# Mutating a nanobody against a PD-(D/E)XK nuclease family protein

Our target was a PD-(D/E)XK nuclease family protein from an unclassified Dietzia.

Target sequence: ALGLGGGFGGTRTPEAVEEMVAVARTALTSEPVRRAAARPHWAELPVAGTLATADGTPVAVDGVVDLVVDEPDGSLSVIDYKTDVAVTSGTVDEYLIQLCAYAELLATTTGRTVSRVELVFCRGNRATVIGRDLS

Starting nanobody, numbered sequentially along the chain: QVQLQESGGGLVQPGGSLRLSCAASGSSLSTYVLGWYRQDPGKGRELVALIMITGMKIYAGSVKGRFTISRDNAKNTVYLEMSSLKPEDTAVYYCNARLRPGPREPENFWGQGTQVTVSS

Structure prediction before any mutation:
């Protein structure tokens, strides 16, 4: 076992390593990630700052966006992948709202429109993509 | 404590329009993410539209271009303007308010629902 990976806990077996590779391949071959690879993009982009509500109240936002894509129409899109998570309506909503908060901060800090967010749920060799246009 | 009350549902012909309203009492909605969900009998609730604290809007693909979500913080109210209604839009519509994700435990409030029926 390689034993040095921090994010998984416990002893890594050859089967666990093979599963991690399969999940990574699944994410990399998903449609949103393939689209991003064909475009200018940023990976693991830290975002931190303050958003103002419509009435001016400041709200702090801090996080890391997995993938930001420079789209042909001049807008940005944001992609986040999740592994080892069950896809339920409740978890989708929570992740979607979080990703949209990152998109809001990105739009505020760059002055650019963020037109779309996408969640890519990867389990084994399967990807479930949930995308929403922003306006 | 936030309490939500929907209104504006009813029976409408295909192609028609309705405006749903959701008024809040107890606390200001200004720091909440607001949404409209809908539910057919025996199914789970599906997201129709969200409006974020900055005013950024998200729509389900099936309603994009036909529905508009908006918020009026002065009236502590969120709206759903529905146009070009189709029979498949028939559902109970629910208003939702929740705090955006963060270190605090989420607060998640629902209204009682308002029926929208699209039928000739």
């Amino acid at each position: 076992a390689l034993g040095l990976g921090g994010g998984f806990g416990g002893t890594r077996t050859p089967e666990a390593v093979e599963e991690m590779v399969a999940v990574a391949r699944t994410a990399l071959t998903s449609e949103p990630v393939r689209r991003a690879a064909a475009r200018p993009h940023w990976a693991e982009l830290p975002v931190a700052g303050t958003l103002a509500t419509a009435d001016g109240t400041p709200v702090a936002v801090d996080g890391v966006v997995d993938l930001v894509v420079d789209e042909p129409d001049g807008s940005l899109s944001v992609i986040d992948y999740k592994t080892d998570v069950a896809v339920t309506s409740g978890t989708v909503d929570e992740y979607l709202i979080q990703l949209c908060a990152y998109a809001e901060l990105l739009a505020t800090t760059t002055g650019r429109t963020v037109s779309r967010v996408e969640l890519v749920f990867c389990r084994g060799n399967r990807a479930t993509v949930i995308g929403r246009d922003l306006s | 404590q936030v309490q939500l009350q929907e209104s504006g549902g009813g029976l409408v012909q295909p192609g028609g329009s309705l405006r749903l309203s959701c008024a809040a009492s107890g606390s200001s909605l200004s720091t909440y993410v607001l949404g409209w969900y809908r539910q057919d009998p025996g199914k789970g609730r599906e997201l129709v539209a969200l409006i974020m604290i900055t005013g950024m809007k998200i729509y389900a693909g099936s309603v994009k271009g036909r529905f508009t979500i908006s918020r009026d913080n002065a009236k502590n109210t969120v709206y759903l303007e529905m146009s070009s209604l189709k029979p498949e839009d028939t559902a109970v519509y629910y208003c939702n308010a929740r705090l955006r994700p963060g270190p605090r435990e989420p607060e998640n409030f629902w209204g009682q629902g308002t029926q929208v029926t699209v039928s000739s």

All the structures and binding changes here were predicted by a computational model, not observed in an experiment.

## 1. Ile53 to Thr and Thr54 to Asn

Let's begin in CDR2, with the starting nanobody as the reference. Ile53 to Thr together with Thr54 to Asn was predicted to bind far worse. Ile53 had rested against the target's Thr53 and Val59, while Thr54 had touched target Leu51 and hydrogen-bonded to target Glu104. The model could not place the mutant reliably, and we cannot divide the blame between the mutations.

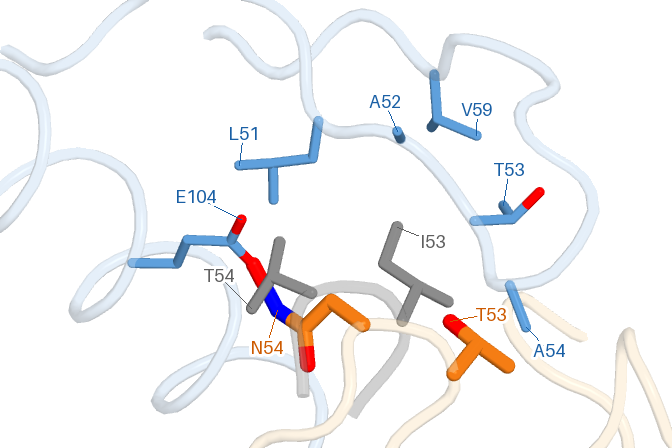
Ile53 to Thr and Thr54 to Asn, with old side chains gray, new ones orange, and target residues including Leu51, Val59 and Glu104 blue. Here and below, any dashes link polar atoms that lie close in one sampled model; the text counts only contacts that most of the models share.

## 2. Ile58 to Val

Ile58 to Val, further along CDR2, was favored by the calculation and became the reference. Isoleucine had touched the target's Cys100, Arg132 and Leu134. Valine, one carbon smaller, kept only the last two, while the binder's Met56 gained a contact with target Ala103. Perhaps the trim let the loop settle more comfortably.

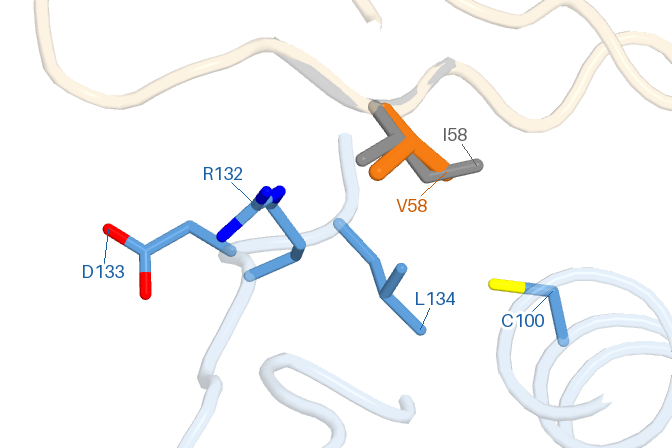
Ile58 to Val beside target Cys100, Arg132 and Leu134.

## 3. Thr54 to Pro

Thr54 to Pro was predicted to weaken binding greatly. Threonine had hydrogen-bonded to target Glu104 through both its side chain and its backbone. Proline has neither a hydroxyl nor a backbone NH, and it constrains the loop, which may explain why no dependable complex emerged.

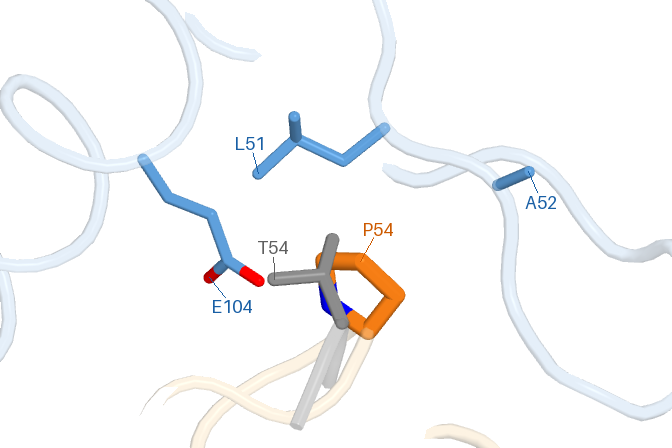
Thr54 to Pro near target Leu51, Ala52 and Glu104.

## 4. Arg100 to Asn

Over in CDR3, Arg100 to Asn left predicted binding about the same, and arginine stayed. In the reference it only grazed target Val59, and asparagine merely brushed the target's Val59, Ile97 and Ala101. The binder's Val58 lost its contact with target Leu134. Arginine's length and charge apparently contributed little here.

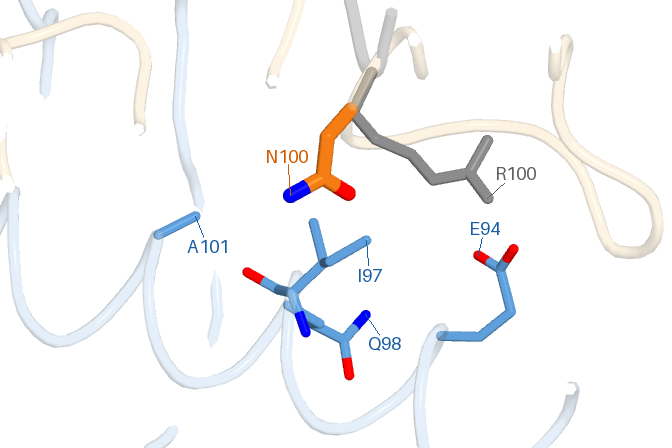
Arg100 to Asn with target Glu94, Ile97, Gln98 and Ala101.

## 5. Gly55 to Lys

Back in CDR2, the predicted effect of Gly55 to Lys was roughly neutral, so the reference stood. Glycine had made only glancing contact with the target's Glu104 and Ser135, and lysine added just a light touch on target Ala54. You might have expected a salt bridge to the glutamate, but none appeared. Elsewhere, binder Arg100 gained packing against target Val61, and binder Val58 lost target Leu134.

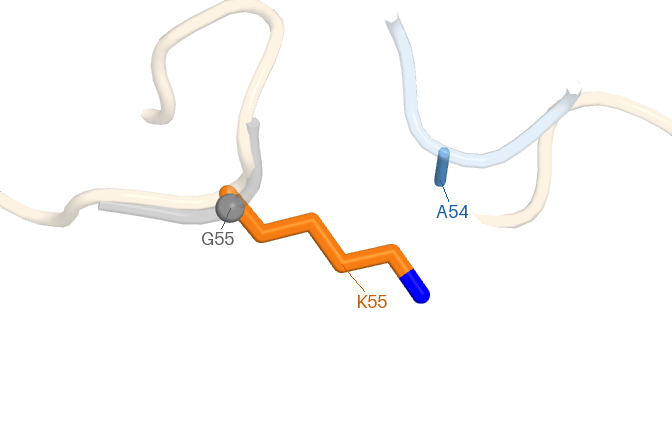
Gly55 to Lys beside target Ala54.

## 6. Thr31 to Asp

Thr31 to Asp, in CDR1, was disfavored by the calculation. Threonine had lain against the target's Thr57 and Val59, whereas aspartate found no lasting partner. A charge was probably a poor match for that partly nonpolar patch. The binder's Ser30 also lost its hydrogen bond to target Asp55, and its Leu50 and Met52 lost some packing. New contacts from binder Tyr59 and Arg98 did not compensate.

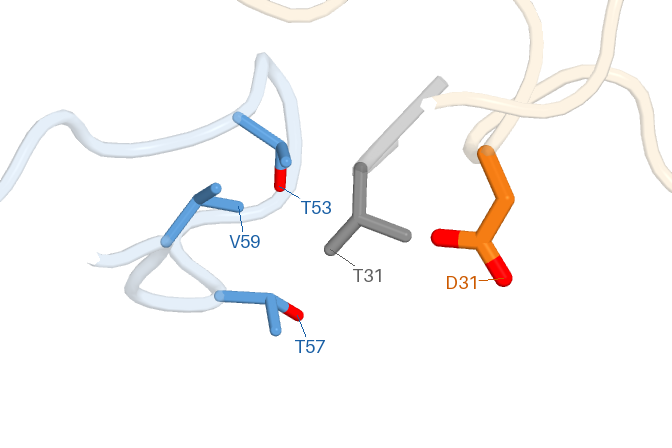
Thr31 to Asp near target Thr53, Thr57 and Val59.

## 7. Ile53 to Pro and Met56 to Gly

This design combined Ile53 to Pro with Met56 to Gly, and the predicted effect was strongly negative. Ile53 had contacted the target's Leu51, Thr53 and Val59 and made a backbone hydrogen bond to its Glu104. Met56 had covered target Ala103, Glu104 and Leu134. No trustworthy bound structure remained. Proline removed a backbone donor and glycine a whole side chain, so either or both could have been responsible.

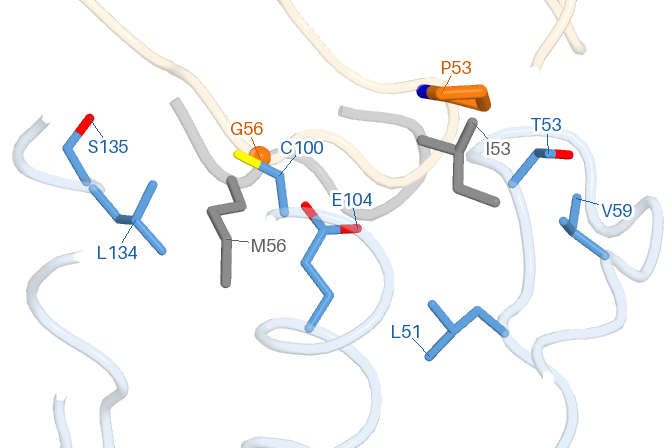
Ile53 to Pro and Met56 to Gly among target Leu51, Val59, Glu104 and Leu134.

## 8. Met56 to Phe

With Met56 to Phe, the design was predicted to bind worse. The ring kept methionine's contacts with the target's Glu104 and Leu134, but exchanged target Ala103 for Ala107. That swap alone hardly explains the result, though a flexible chain may have fitted this spot better than a rigid ring.

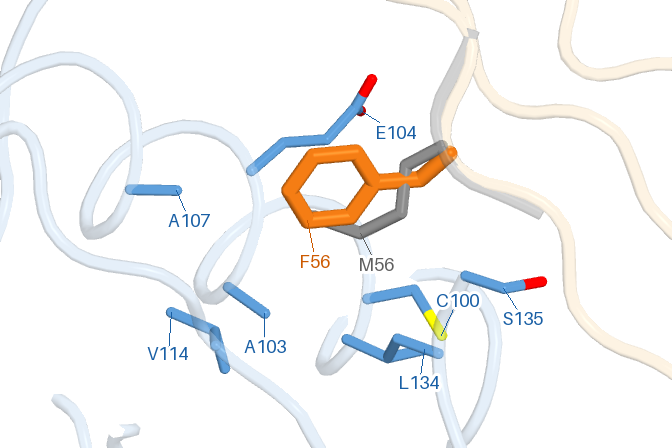
Met56 to Phe with target Ala103, Glu104, Ala107 and Leu134.

## 9. Ile53 to Val and Lys57 to Thr

Ile53 to Val and Lys57 to Thr were together predicted to strengthen binding, and both joined Val58 in the reference. Valine gave up target Thr53 but held on to the target's Leu51 and Val59 and the backbone bond to Glu104. The binder's Thr57, like lysine before it, paired backbone to backbone with target Ser135. Threonine suits extended strands and may have steadied that pairing, but neither mutation was tested alone.

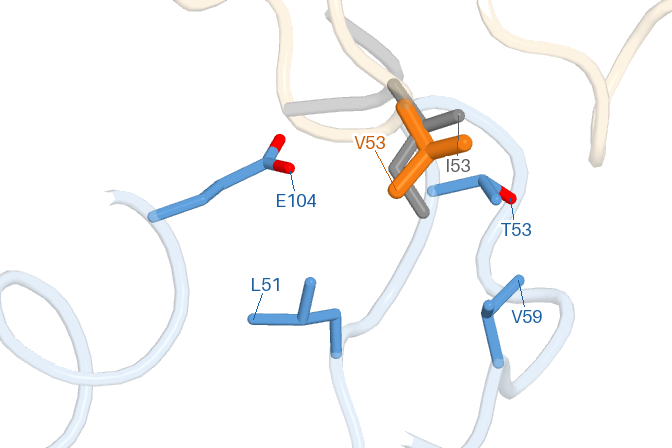
Ile53 to Val beside target Leu51, Thr53, Val59 and Glu104.

## 10. Val53 to Phe

What about an aromatic side chain? Val53 to Phe was predicted to weaken binding. Phenylalanine kept the target's Leu51 and Val59 and reached its Thr53, but made its backbone bond to target Ala54 instead of Glu104. The binder's Thr54 also lost its backbone bond to that glutamate, and Met52 its packing there. The ring seems to have displaced the loop, at a cost that new bonds to target Asp93 did not repay.

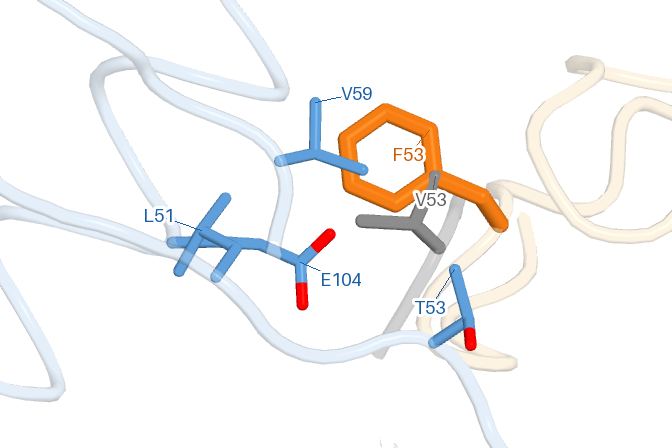
Val53 to Phe near target Leu51, Thr53, Val59 and Glu104.

## 11. Thr54 to Lys and Met56 to Trp

Next came Thr54 to Lys with Met56 to Trp, a pair the calculation heavily disfavored. Both original residues had touched target Glu104, with threonine also against target Leu51 and methionine against target Leu134. The mutant's placement was too uncertain to read contacts from. Crowding by the larger side chains is plausible, although we cannot separate their effects.

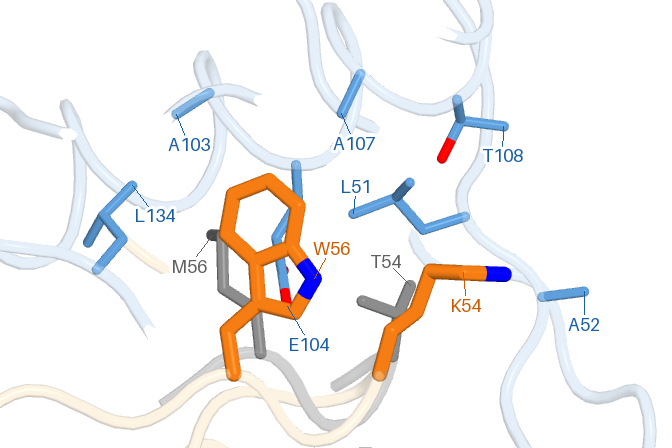
Thr54 to Lys and Met56 to Trp among target Leu51, Glu104, Ala107 and Leu134.

## 12. Thr31 to Met

Returning to CDR1, the design with Thr31 to Met was predicted to bind much worse. Methionine touched the same target residues as threonine, Thr57 and Val59. But look at CDR2: the binder's Met52 and Val53 both lost their hold on target Glu104, and Val53 also left target Leu51. The longer side chain may have shifted the binder, outweighing new salt bridges from its Arg98 to target Asp93 and Glu94.

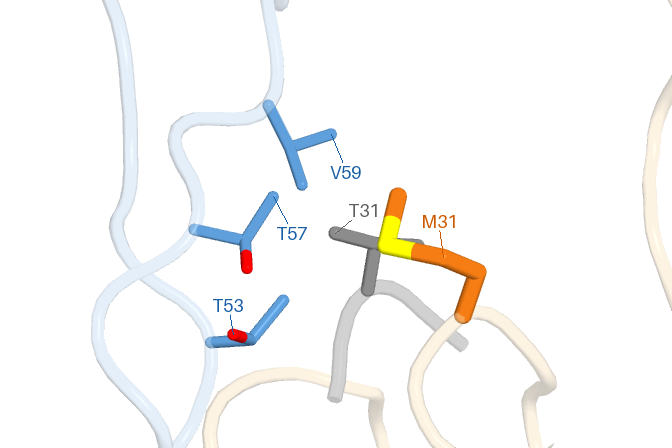
Thr31 to Met beside target Thr53, Thr57 and Val59.

## 13. Thr54 to Ala

For Thr54 to Ala, the predicted effect was positive, and this design became the reference. Alanine gave up the side-chain hydrogen bond to target Glu104, yet retained the backbone bond and the packing against target Leu51 and Glu104. Meanwhile, the binder's Gly55 and Met56 gained backbone hydrogen bonds to that same glutamate. The smaller residue probably let the loop close around the carboxylate.

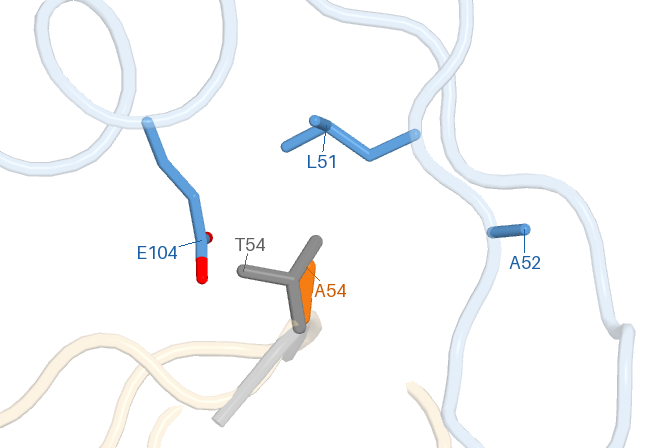
Thr54 to Ala near target Leu51, Ala52 and Glu104.

## 14. Met52 to Tyr

Met52 to Tyr, also in CDR2, was predicted to weaken binding sharply. Methionine had nestled against Cys100, Ala101 and Glu104 on a target helix. With tyrosine, the model found no convincing way to seat the binder, suggesting that a stiff ring with a polar tip did not fit there.

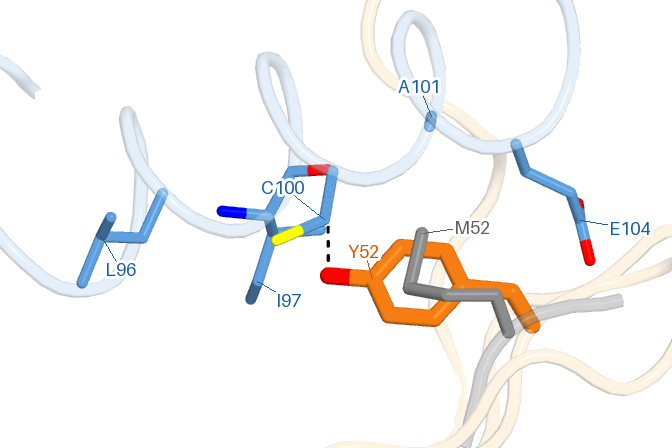
Met52 to Tyr with target Ile97, Cys100, Ala101 and Glu104.

## 15. Ala54 to Asn

Ala54 to Asn was strongly disfavored by the calculation. Asparagine preserved alanine's contacts with target Glu104 but lost target Leu51, as did the binder's Val53. Hydrogen bonds from binder Met56 to target Glu104 and from the binder's Thr57 side chain to target Ser135 also disappeared. Despite some gains elsewhere, a larger polar residue seemed ill suited beside that leucine.

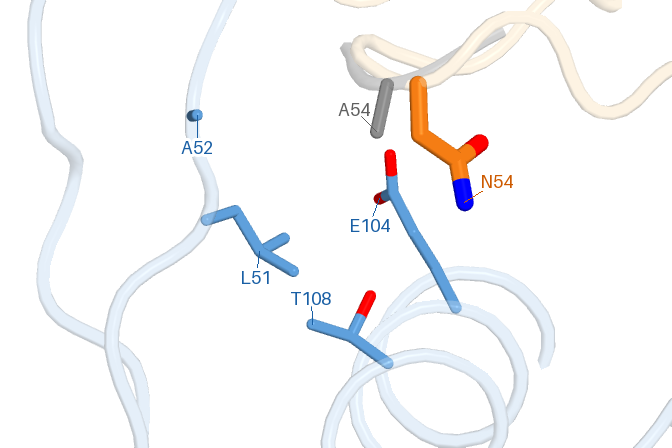
Ala54 to Asn beside target Leu51, Glu104 and Thr108.

## What the predictions favored

The best design was design 13, carrying Ile53 to Val, Thr54 to Ala, Lys57 to Thr and Ile58 to Val. It was predicted to bind far better than the start, with a confidently modelled interface.

Final sequence: QVQLQESGGGLVQPGGSLRLSCAASGSSLSTYVLGWYRQDPGKGRELVALIMVAGMTVYAGSVKGRFTISRDNAKNTVYLEMSSLKPEDTAVYYCNARLRPGPREPENFWGQGTQVTVSS

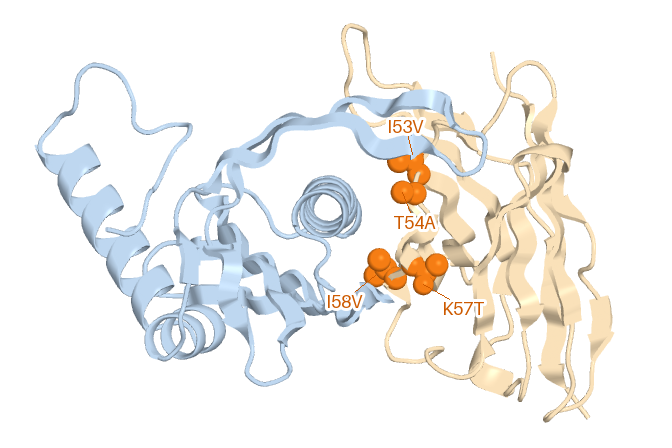
The whole final complex, with the target pale blue, the binder pale orange and side chains that differ from the start as orange spheres.

So what did this target want? Above all, the predictions favored a CDR2 whose backbone, from positions 53 to 56, hydrogen-bonded to target Glu104. Compact side chains suited that arrangement: a branched aliphatic residue at 53 against target Leu51 and Val59, and a small one at 54, best of all alanine. Flexible methionines at 52 and 56, against the target helix, were preferred to the aromatics tried.

Beside them, the favored design had threonine at 57, bonded to target Ser135, and valine at 58, against target Arg132. Small, uncharged threonine suited position 31. The binder's Val33, Leu50 and Arg98 covered target Ile97, and its Lys64 formed a salt bridge with target Asp133, though these were never varied.

The predictions argued against proline at 54, bulkier replacements at 52, 53, 54 and 56, and an acidic or long residue at 31. Above all, extra contacts elsewhere never made up for loosening the backbone's grip on target Glu104.